Reading a nanobody interface, one mutant at a time

The target is a DUF4440 domain-containing protein from Actinomycetes, possibly one domain of a longer chain. The binder is a nanobody, a single antibody domain that reaches its target mostly through three loops, CDR1, CDR2 and CDR3. Both chains are numbered sequentially from their first residue.

Target sequence: MSGSDLDLAVEHYHQALDAFVMGDAAPQKKMFSTRDDVTLANPLGPPARGRSEVEKTMDRAVSLLREGEPTRFERISAYAGPDLGYIVEIERTRAKVTTIFRLEDEGWKVIHRHADPITSPRPIETVVQT

Starting nanobody sequence: QVQLQESGGGLVQAGGSLRLSCAASGGTSDIEISGWFRQAPGKEREFVAASEWSGSRTYYADSVRGRFTISRDNAKNTVYLEMNSLKPEDTAVYYCAANTYFVPESLLPENLQFWGQGTQVTVSS

The two are predicted to dock like this:
Amino acid sequence: MSGSDLDLAVEHYHQALDAFVMGDAAPQKKMFSTRDDVTLANPLGPPARGRSEVEKTMDRAVSLLREGEPTRFERISAYAGPDLGYIVEIERTRAKVTTIFRLEDEGWKVIHRHADPITSPRPIETVVQT
Amino acid sequence: QVQLQESGGGLVQAGGSLRLSCAASGGTSDIEISGWFRQAPGKEREFVAASEWSGSRTYYADSVRGRFTISRDNAKNTVYLEMNSLKPEDTAVYYCAANTYFVPESLLPENLQFWGQGTQVTVSS
């Protein structure tokens, strides 16, 4: 399995994210694996665990995003193994995102998306105290 | 840390107009999206409108589209909600909210980093 196969899956994933911000979750749901070991880690709160919770989170979010602008992607790094790969990207508005793909019977599928805000460094004491 | 302060709420007759303001302070250069939510008594907090800070894209709930306009004044670090053709069902506490990032899930209430204290809007029939 070549890295070019993962690159095509990443292109489809980006198109799915663009559809998502315009209010259509179907392509994103197809990019995610249907197995129960999928996870979605939003910047705040606990991660969604399993296909059902991931889909529910997608459905809630997509209901708010009827006319979103296409997402911009800056590739930071990527790795393509024979049956597992990942990308690390900056999504256009100050988020760093790791997406992990697994090769399944139907092709490369997303099994984990982890998004964090890009923030200014702060002293450790400030982070612990509210 | 970003702090948000709403103003401009009040009592208005149906069909009237009102302008809400949300002034941001503390670390405002990091804001990527800001907007408005509202909560009527006995209901869940719901999305109203949002504006991207670095882009021109705006987002509106279907119930307010065409009647409400969100805008931003970069010099004052302030976001505005111009509310026209007000209806009694618009009665609610309106909250300003903001994030330093935008991903598809950013407008879910549990993913909003910063909130104001709220301002009451009451629309009489």
């Amino acid at each position: 399995m070549s890295g070019s196969d993962l690159d095509l899956a990443v292109e489809h994933y980006h198109q799915a994210l663009d559809a998502f911000v315009m209010g259509d979750a179907a392509p994103q749901k197809k990019m995610f694996s249907t197995r129960d070991d999928v996870t979605l880690a939003n910047p705040l709160g606990p991660p969604a665990r399993g296909r059902s919770e991931v889909e529910k989170t997608m459905d809630r979010a997509v209901s708010l995003l009827r006319e979103g602008e296409p997402t911009r992607f800056e590739r930071i790094s990527a790795y393509a193994g024979p049956d597992l790969g990942y990308i690390v990207e900056i999504e256009r508005t100050r988020a760093k995102v790791t997406t992990i793909f697994r090769l399944e019977d139907e092709g490369w599928k997303v099994i984990h998306r982890h998004a964090d805000p890009i923030t200014s460094p702060r002293p450790i004491e400030t982070v612990v105290q509210t | 840390q970003v702090q948000l302060q709403e103003s401009g709420g009040g009592l208005v007759q149906a069909g009237g107009s009102l302008r809400l303001s949300c002034a941001a302070s503390g670390g405002t250069s990091d804001i990527e999206i800001s907007g408005w939510f509202r909560q009527a008594p006995g209901k869940e907090r719901e999305f109203v409108a949002a504006s991207e800070w670095s882009g021109s894209r705006t987002y509106y709930a279907d119930s307010v589209r065409g009647r409400f306009t969100i805008s931003r004044d970069n010099a004052k670090n302030t976001v505005y909600l111009e509310m026209n053709s007000l209806k009694p069902e618009d009665t609610a506490v309106y909250y300003c909210a903001a994030n330093t990032y935008f991903v598809p899930e950013s407008l879910l209430p549990e993913n909003l980093q910063f909130w104001g204290q709220g301002t009451q809007v009451t629309v009489s029939s």

Every structure and every change in binding described here is a plausible guess from a structure prediction model; nothing has been measured.

In the starting pose, CDR3 covers a largely greasy part of the target. Binder P104 rests on target F20 and V21, L107 on L64, L108 on R60 and A61, and Y101 on P43 and P117. Binder F102 packs on L65 and T93 and pairs with T93 through its backbone. Around this lies a charged rim: binder D30 pairs with target R94, E52 with R92, D62 with R66 and E110 with R60. Binder R57, in CDR2, sits against target E69. Each mutant below carries three swaps and is compared with the parent sequence, meaning the best design so far.

Problem: A mutant combines three CDR3 swaps, V103->F, P109->L and N111->G. In the parent sequence V103 lightly contacts target P43, E91, A95, R113 and A115, P109 grazes R60, and N111 packs on N42. I'm tempted to drop this mutant from the panel. Would that mean missing a better binder?

Solution: No, drop it; binding is predicted to decline. The model finds no pose it trusts, so there are no new contacts to read. One possible reason is that the phenylalanine is too bulky for the space V103 fills. The parent sequence stays as it is.

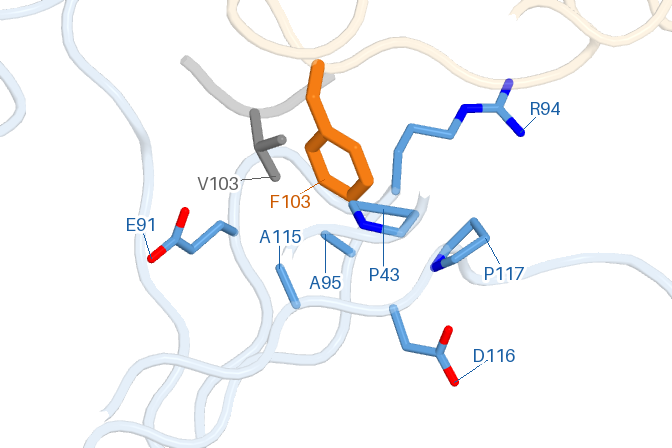
Close-up of V103->F near target P43, E91, R94, A95, A115, D116 and P117, with the old side chain gray, the new one orange and the target's residues blue. Here and below, any dashes link polar atoms that lie close in one sampled model; a bond that most other predictions lack is treated as absent in the text.

Problem: Three more CDR3 swaps arrive together: L107->F, E110->D and Q113->L. L107 packs on target L64, E110 forms a salt bridge with R60, and Q113 lies loosely near L44 and P117. Does this mutant weaken the interaction between the binder and the target?

Solution: Yes, it is predicted to weaken it. Again the placement is too uncertain to give contacts. Aspartate keeps the negative charge of E110 but is shorter, so it may reach R60 less well. The parent sequence is unchanged.

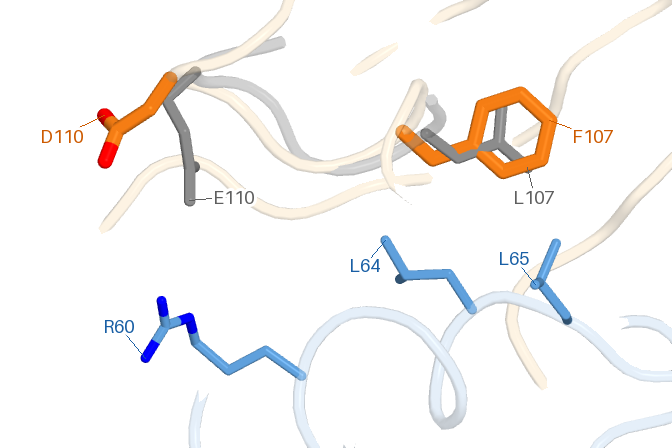
Close-up of L107->F and E110->D, with target R60, L64 and L65.

Problem: The next mutant carries F102->L, E105->Q and P109->G, all in CDR3. F102 packs on target L65 and T93 and makes backbone hydrogen bonds to T93. E105 packs on N42 and A61, and P109 grazes R60. What do these swaps do to the strength of the complex?

Solution: They weaken it, according to the prediction, and no reliable pose emerges. Leucine is greasy but lacks the aromatic ring that F102 lays on L65 and T93, which may be part of the cost. The parent sequence stands.

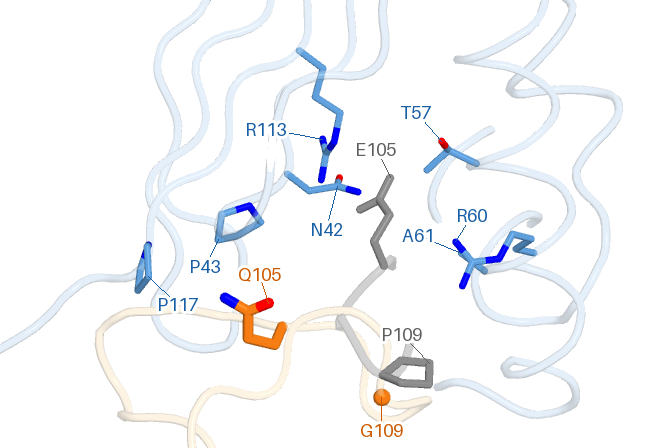
Close-up of E105->Q and P109->G, laid onto the earlier design's pose, with target N42, P43, T57, R60, A61, R113 and P117.

Problem: Now Y101->F, P104->V and L107->K are combined in CDR3. Y101 packs on target P43 and P117, P104 on F20 and V21, and L107 on L64. What consequence do they have for the binding of the binder to the target?

Solution: Binding is predicted to become weaker, with the binder's position left unresolved. The likeliest culprit on simple chemistry is the lysine, which puts a positive charge where a greasy side chain met greasy L64. The mutant doesn't isolate it, though, and the parent sequence is kept.

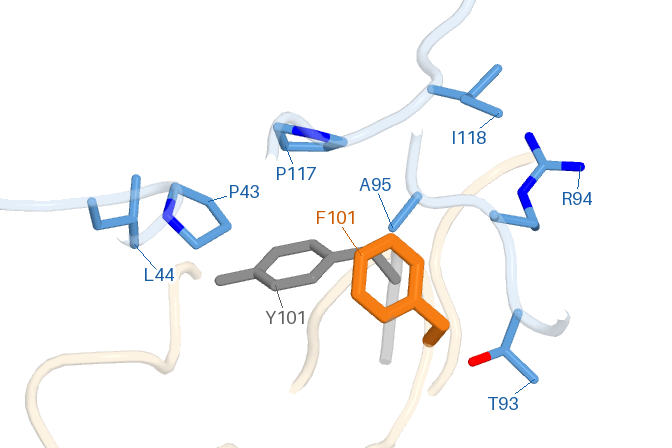
Close-up of Y101->F, laid onto the earlier design's pose, with target P43, L44, T93, R94, A95, P117 and I118.

Problem: I would like to ask, if you don't mind, whether T100->S, V103->T and P104->A are bad news for the binding of the binder. All three lie in CDR3. T100 lightly contacts target R94, P117 and T119, V103 lightly contacts P43, E91, A95, R113 and A115, and P104 packs on F20 and V21.

Solution: Yes, the prediction is bad news: weaker binding and no dependable pose. Alanine is smaller than proline and probably covers F20 and V21 less fully. The parent sequence remains the starting design.

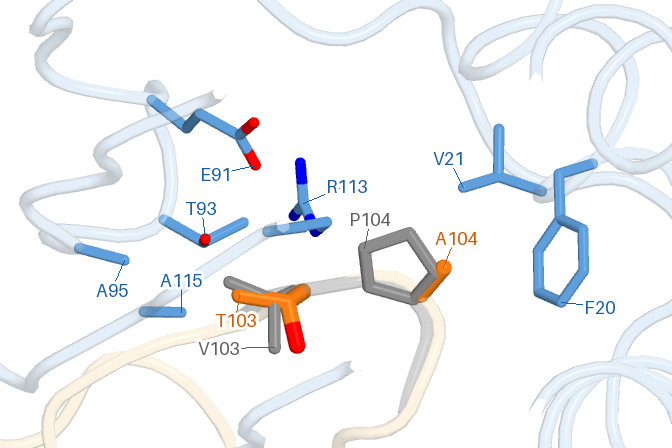
Close-up of P104->A and V103->T, with target F20, V21, E91, T93, A95, R113 and A115.

Problem: This mutant has one swap in each CDR: D30->P, R57->S and V103->I. D30 forms a salt bridge with target R94. R57 packs on E69 and hydrogen-bonds to the backbone of E67. V103 has only light contacts, with P43, E91, A95, R113 and A115. I'm tempted to drop it from the panel. Would that mean missing a better binder?

Solution: Yes, keep it; it is predicted to bind far better. P30 now packs on R94, S57 hydrogen-bonds to the backbone of E69, and neighboring S56 gains hydrogen bonds to E69. I103 packs on N42, P43 and A115, probably because isoleucine is slightly larger than valine and just as greasy. Which swap matters most is unknown. P30, S57 and I103 all enter the parent sequence.

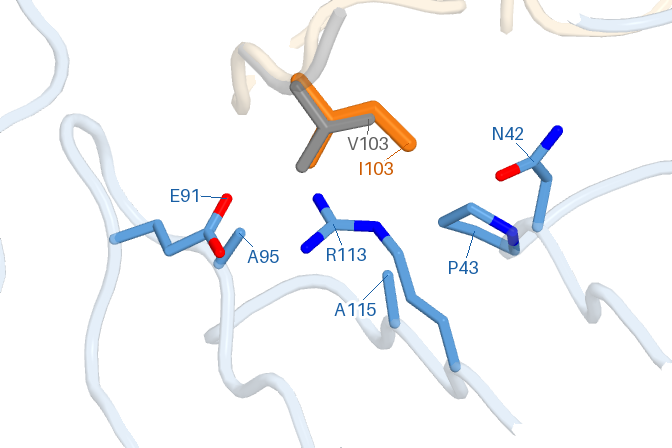
Close-up of V103->I, with target N42, P43, E91, A95, R113 and A115.

Problem: Three CDR2 swaps come next: S54->D, G55->E and S57->V. S54 lightly contacts target R92 and T93, G55 grazes E69, and S57 hydrogen-bonds to the backbone of E69. Does this mutant weaken the interaction between the binder and the target?

Solution: Yes, the interaction is predicted to weaken. There are gains: D54 packs on T93, E55 forms a salt bridge with R72, and binder R65 forms one with E67. But E55 also brings its negative charge close to E69, V57 packs on E69 without the hydrogen bond, and S56 loses its own bonds there. A polar contact traded for like charges may explain the drop. The parent sequence holds.

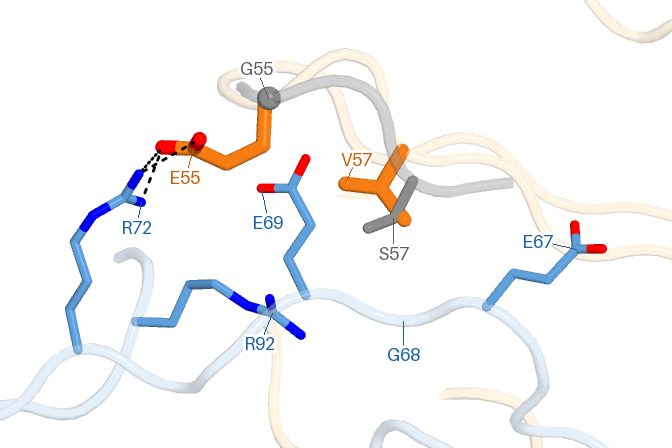
Close-up of S57->V and G55->E, with target E67, G68, E69, R72 and R92.

Problem: P30->Q in CDR1, Y59->M in CDR2 and N111->M in CDR3 are made together. P30 packs on target R94, Y59 on L65 and G68, and N111 lightly contacts N42 and L44. What do they do to the strength of the complex?

Solution: They are predicted to weaken it. M111 does pack on N42 and L44, but Q30 only skims R94, T119 and S120, and M59 keeps just a light touch on L65. The backbone pairing of F102 with T93 also goes. Losing the broad aromatic ring of Y59 is one likely cost. None of the three is carried forward.

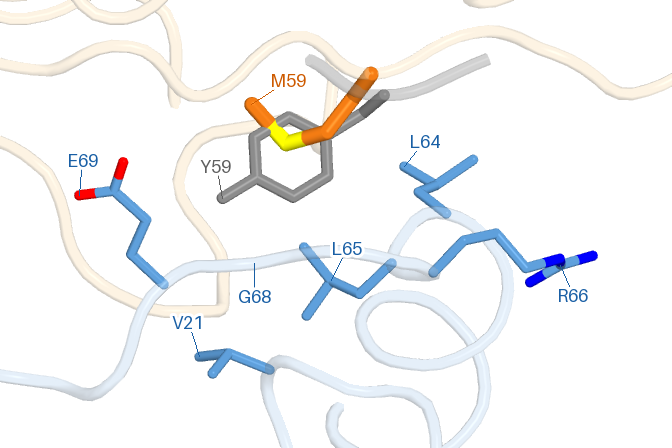
Close-up of Y59->M, with target V21, L64, L65, R66, G68 and E69.

Problem: Consider E52->D, S56->R and S57->H, all in CDR2. E52 forms a salt bridge with target R92, S56 hydrogen-bonds to E69 through both backbone and side chain, and S57 hydrogen-bonds to the backbone of E69. What consequence do they have for the binding of the binder to the target?

Solution: Binding is predicted to become weaker. H57 still packs on and hydrogen-bonds to E69, but R56 finds no lasting partner. D52 loses R92 and ends up near the like charge of E69, perhaps because aspartate is shorter than glutamate. The parent sequence is untouched.

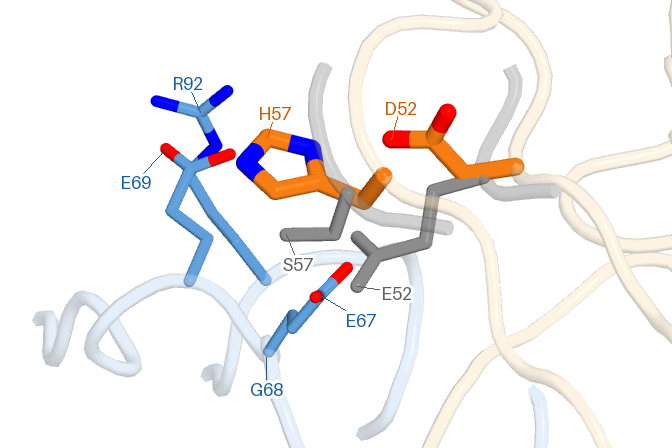
Close-up of S57->H and E52->D, with target E67, G68, E69 and R92.

Problem: I would like to ask, if you don't mind, whether T58->E in CDR2 with I103->D and P104->Y in CDR3 is bad news for the binding of the binder. T58 grazes target R66, I103 packs on N42, P43 and A115, and P104 packs on F20 and V21.

Solution: Yes, very bad news: binding is predicted to be far weaker. Yet Y104 packs on L17, F20 and V21 and hydrogen-bonds to T71 and E91, and D103 forms a salt bridge with R113. Against that, D103 loses A115 and lies near the like charge of E91, a plausible penalty. E58 contacts R66 no better than T58 did. More contacts, evidently, need not mean a better prediction. The parent sequence stays.

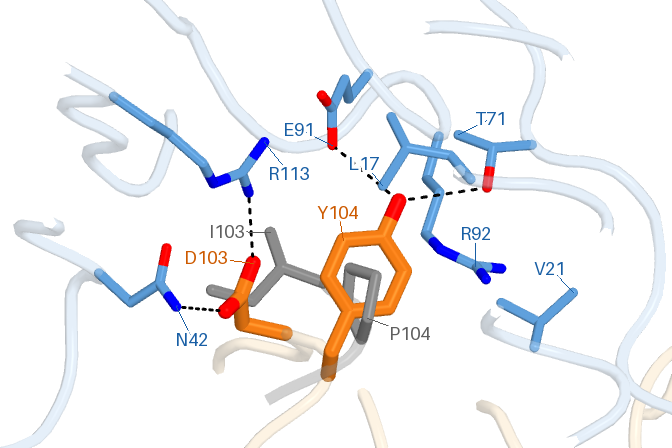
Close-up of P104->Y and I103->D, with target L17, V21, N42, T71, E91, R92 and R113.

Problem: A mutant joins P30->V in CDR1 to Y101->G and L108->I in CDR3. P30 packs on target R94, Y101 on P43, R94 and P117, and L108 on R60 and A61. I'm tempted to drop it from the panel. Would that mean missing a better binder?

Solution: No, drop it; binding is predicted to fall sharply, and the model can't place the binder with confidence. Glycine has no side chain to replace the tyrosine that covers P43, R94 and P117, which is probably a serious loss. The parent sequence is retained.

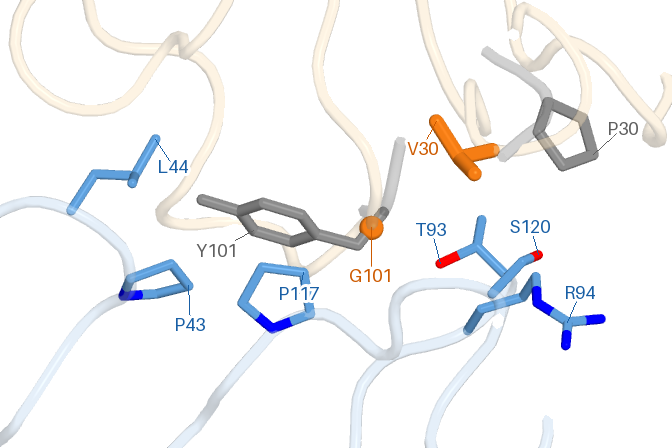
Close-up of Y101->G and P30->V, with target P43, L44, T93, R94, P117 and S120.

Problem: Here P30->D in CDR1, S54->D in CDR2 and I103->F in CDR3 are combined. P30 packs on target R94, S54 lightly contacts R92 and T93, and I103 packs on N42, P43 and A115. Does this mutant weaken the interaction between the binder and the target?

Solution: Yes, the predicted weakening is large, and the pose is unreliable. The two new acids would lie near target arginines, so charge alone doesn't account for it. The bulk of phenylalanine at 103 is a possible cause, though not an isolated one. The parent sequence is kept.

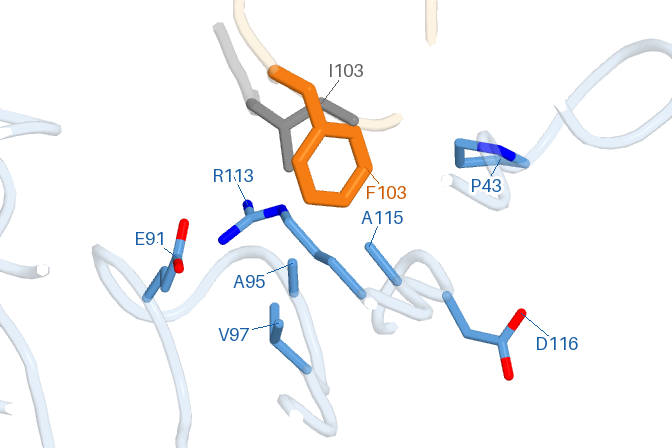
Close-up of I103->F, with target P43, E91, A95, V97, R113, A115 and D116.

Problem: G55->V in CDR2 is paired with L107->V and N111->M in CDR3. G55 grazes target E69, L107 packs on L64, and N111 lightly contacts N42 and L44. What do these swaps do to the strength of the complex?

Solution: They strengthen it, by prediction. V55 packs on R92, V107 reaches both L64 and L65, and M111 packs on N42 and L44, at the price of the backbone hydrogen bond from S56 to E69. The added greasy contact with the leucines probably helps, though the credit can't be divided. V55, V107 and M111 join the parent sequence.

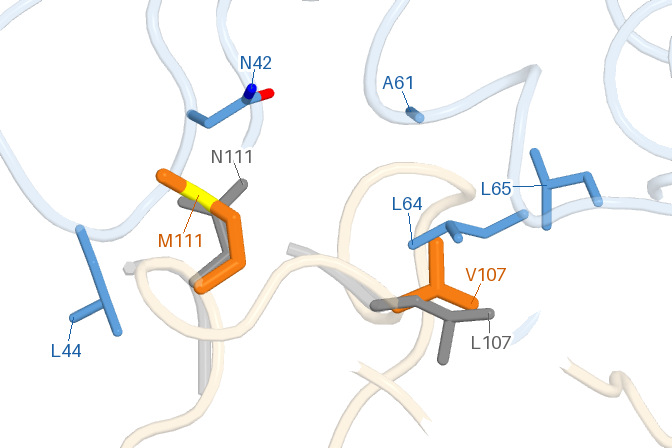
Close-up of L107->V and N111->M, with target N42, L44, A61, L64 and L65.

Problem: Next come E52->Y in CDR2 and I103->D and L112->M in CDR3. E52 forms a salt bridge with target R92, I103 packs on N42, P43 and A115, and L112 grazes L44. What consequence do they have for the binding of the binder to the target?

Solution: Binding is predicted to become much weaker, and no pose can be trusted. Tyrosine carries no negative charge to answer R92, which may contribute. The parent sequence doesn't change.

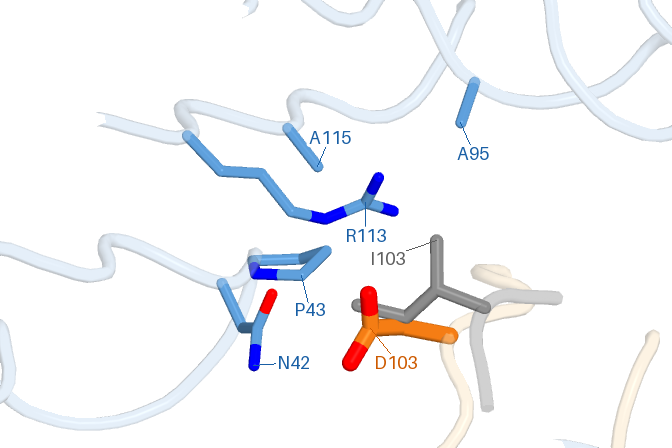
Close-up of I103->D, with target N42, P43, A95, R113 and A115.

Problem: I would like to ask, if you don't mind, whether S57->N, V107->L and M111->N are bad news for the binding of the binder. The last two restore the starting residues. S57 hydrogen-bonds to the backbone of target E69, V107 packs on L64 and L65, and M111 packs on N42 and L44.

Solution: Yes, it's bad news, with a large predicted loss. The pose looks surprisingly healthy: N57 keeps its hydrogen bond and adds packing on G68 and E69, while L107 still covers both leucines. N111 gives up L44, and S56 loses its hydrogen bond to E69. These modest losses don't really explain so big a fall. The parent sequence stays.

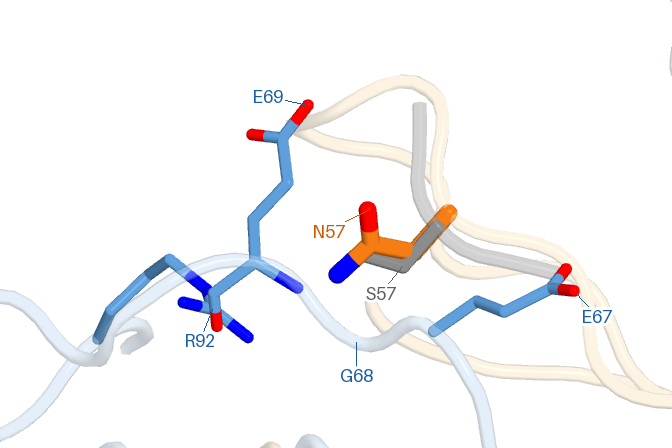
Close-up of S57->N, with target E67, G68, E69 and R92.

Problem: S57->R in CDR2 is combined with L108->I and L112->M in CDR3. S57 hydrogen-bonds to the backbone of target E69, L108 packs on R60 and A61, and L112 grazes L44. I'm tempted to drop this mutant from the panel. Would that mean missing a better binder?

Solution: No, drop it; predicted binding declines heavily, without a convincing pose. The CDR3 swaps are mild, greasy for greasy, and an arginine near E69 has a suitable charge, so the contacts offer no clear explanation. Nothing is carried forward.

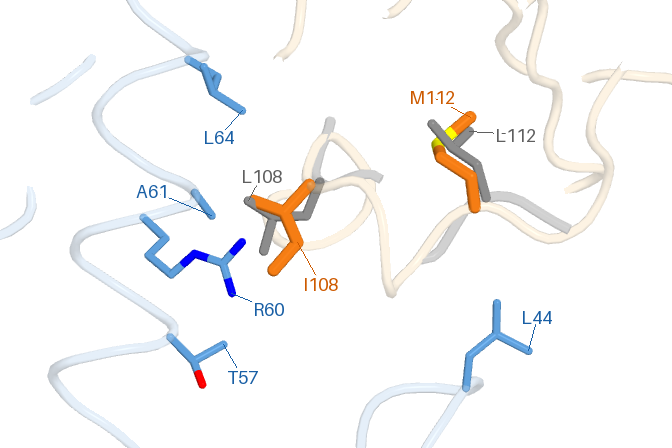
Close-up of L108->I and L112->M, with target L44, T57, R60, A61 and L64.

Problem: Now E32->G in CDR1 joins S54->E and S56->A in CDR2. E32 packs on target T93 and R94, S54 grazes T93, and S56 hydrogen-bonds to E69. Does this mutant weaken the interaction between the binder and the target?

Solution: No, the interaction is predicted to tighten. E54 packs on T93 and forms a salt bridge with R94, while P30 and I31 gain backbone hydrogen bonds to R94. G32 and A56 keep only slight contacts. The new pairing of opposite charges at R94 is a likely contributor, but the three swaps aren't separated. G32, E54 and A56 enter the parent sequence.

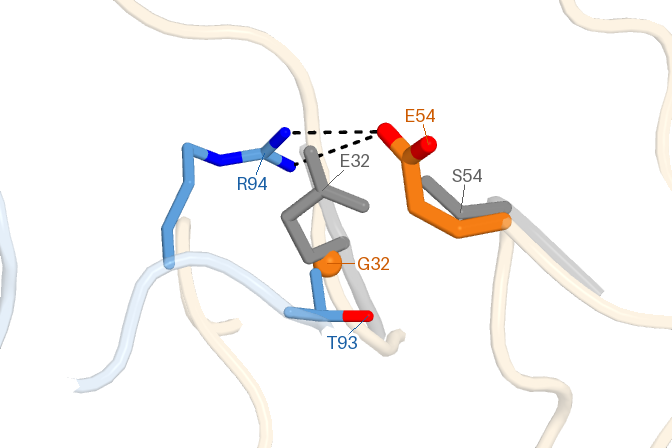
Close-up of E32->G and S54->E, with target T93 and R94.

Problem: Three CDR3 swaps make up this mutant: Y101->M, L108->G and L112->A. Y101 packs on target P43, R94 and P117, L108 on R60 and A61, and L112 grazes L44. What do they do to the strength of the complex?

Solution: They are predicted to weaken it greatly, and the pose is lost to uncertainty. All three new side chains are non-aromatic or smaller, so much of the cover over the target probably goes. The parent sequence stands.

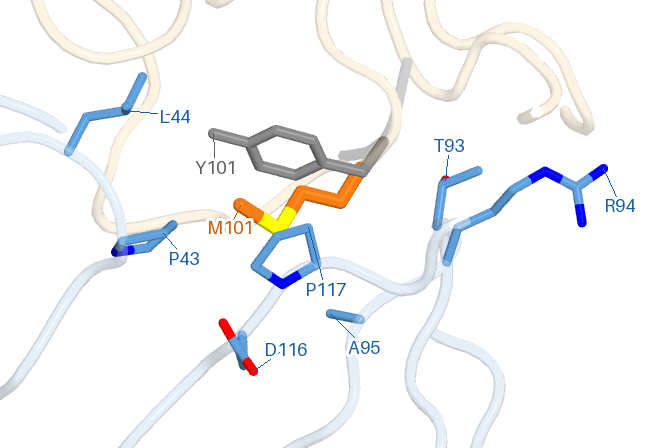
Close-up of Y101->M, with target P43, L44, T93, R94, A95, D116 and P117.

The best design overall is therefore the parent sequence as it now stands, predicted to bind far better than the starting design. It differs by nine swaps: D30->P, E32->G, S54->E, G55->V, S56->A, R57->S, V103->I, L107->V and N111->M.

Final nanobody sequence: QVQLQESGGGLVQAGGSLRLSCAASGGTSPIGISGWFRQAPGKEREFVAASEWEVASTYYADSVRGRFTISRDNAKNTVYLEMNSLKPEDTAVYYCAANTYFIPESVLPEMLQFWGQGTQVTVSS

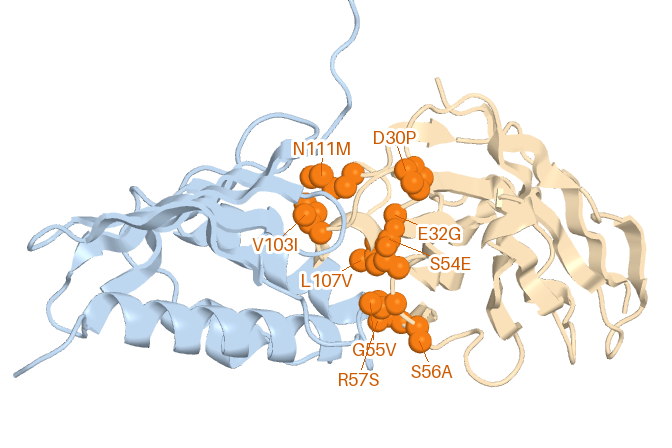
The whole final complex, with the target pale blue, the binder pale orange and the side chains that differ from the start shown as orange spheres.

What does this target want from a binder? Since swaps always come in threes, these lessons are what the predictions favor, not proven effects of single residues.

The greasy center is served by CDR3. The predictions favor Y101 over target P43, R94 and P117, F102 at T93, P104 on F20 and V21, and L108 on R60 and A61; every mutant that alters one of them is predicted to bind worse. At 103, isoleucine appears in the improved design, while phenylalanine, threonine and aspartate appear only in weaker ones. At 107, valine suits A61, L64 and L65, while phenylalanine, lysine and a return to leucine all accompany losses. Methionine at 111 adds cover on N42 and L44, but it occurs in one weaker mutant as well as a stronger one.

The rim wants matched charge. Target R60, R92 and R94 meet glutamates at binder 110, 52 and 54, and the shorter aspartate accompanies a loss at all three positions. Near target E69, a small serine at 57 is favored over valine, histidine, asparagine or arginine, and valine at 55 fares better than glutamate, which adds like charge. Proline at 30 suits R94 better than glutamine, valine or aspartate in the mutants seen here.

What to avoid, then, is acid near target E69 or E91, charge against the leucines, and the loss of large side chains from CDR3. A longer list of contacts is no guarantee either, as the mutant with Y104 shows.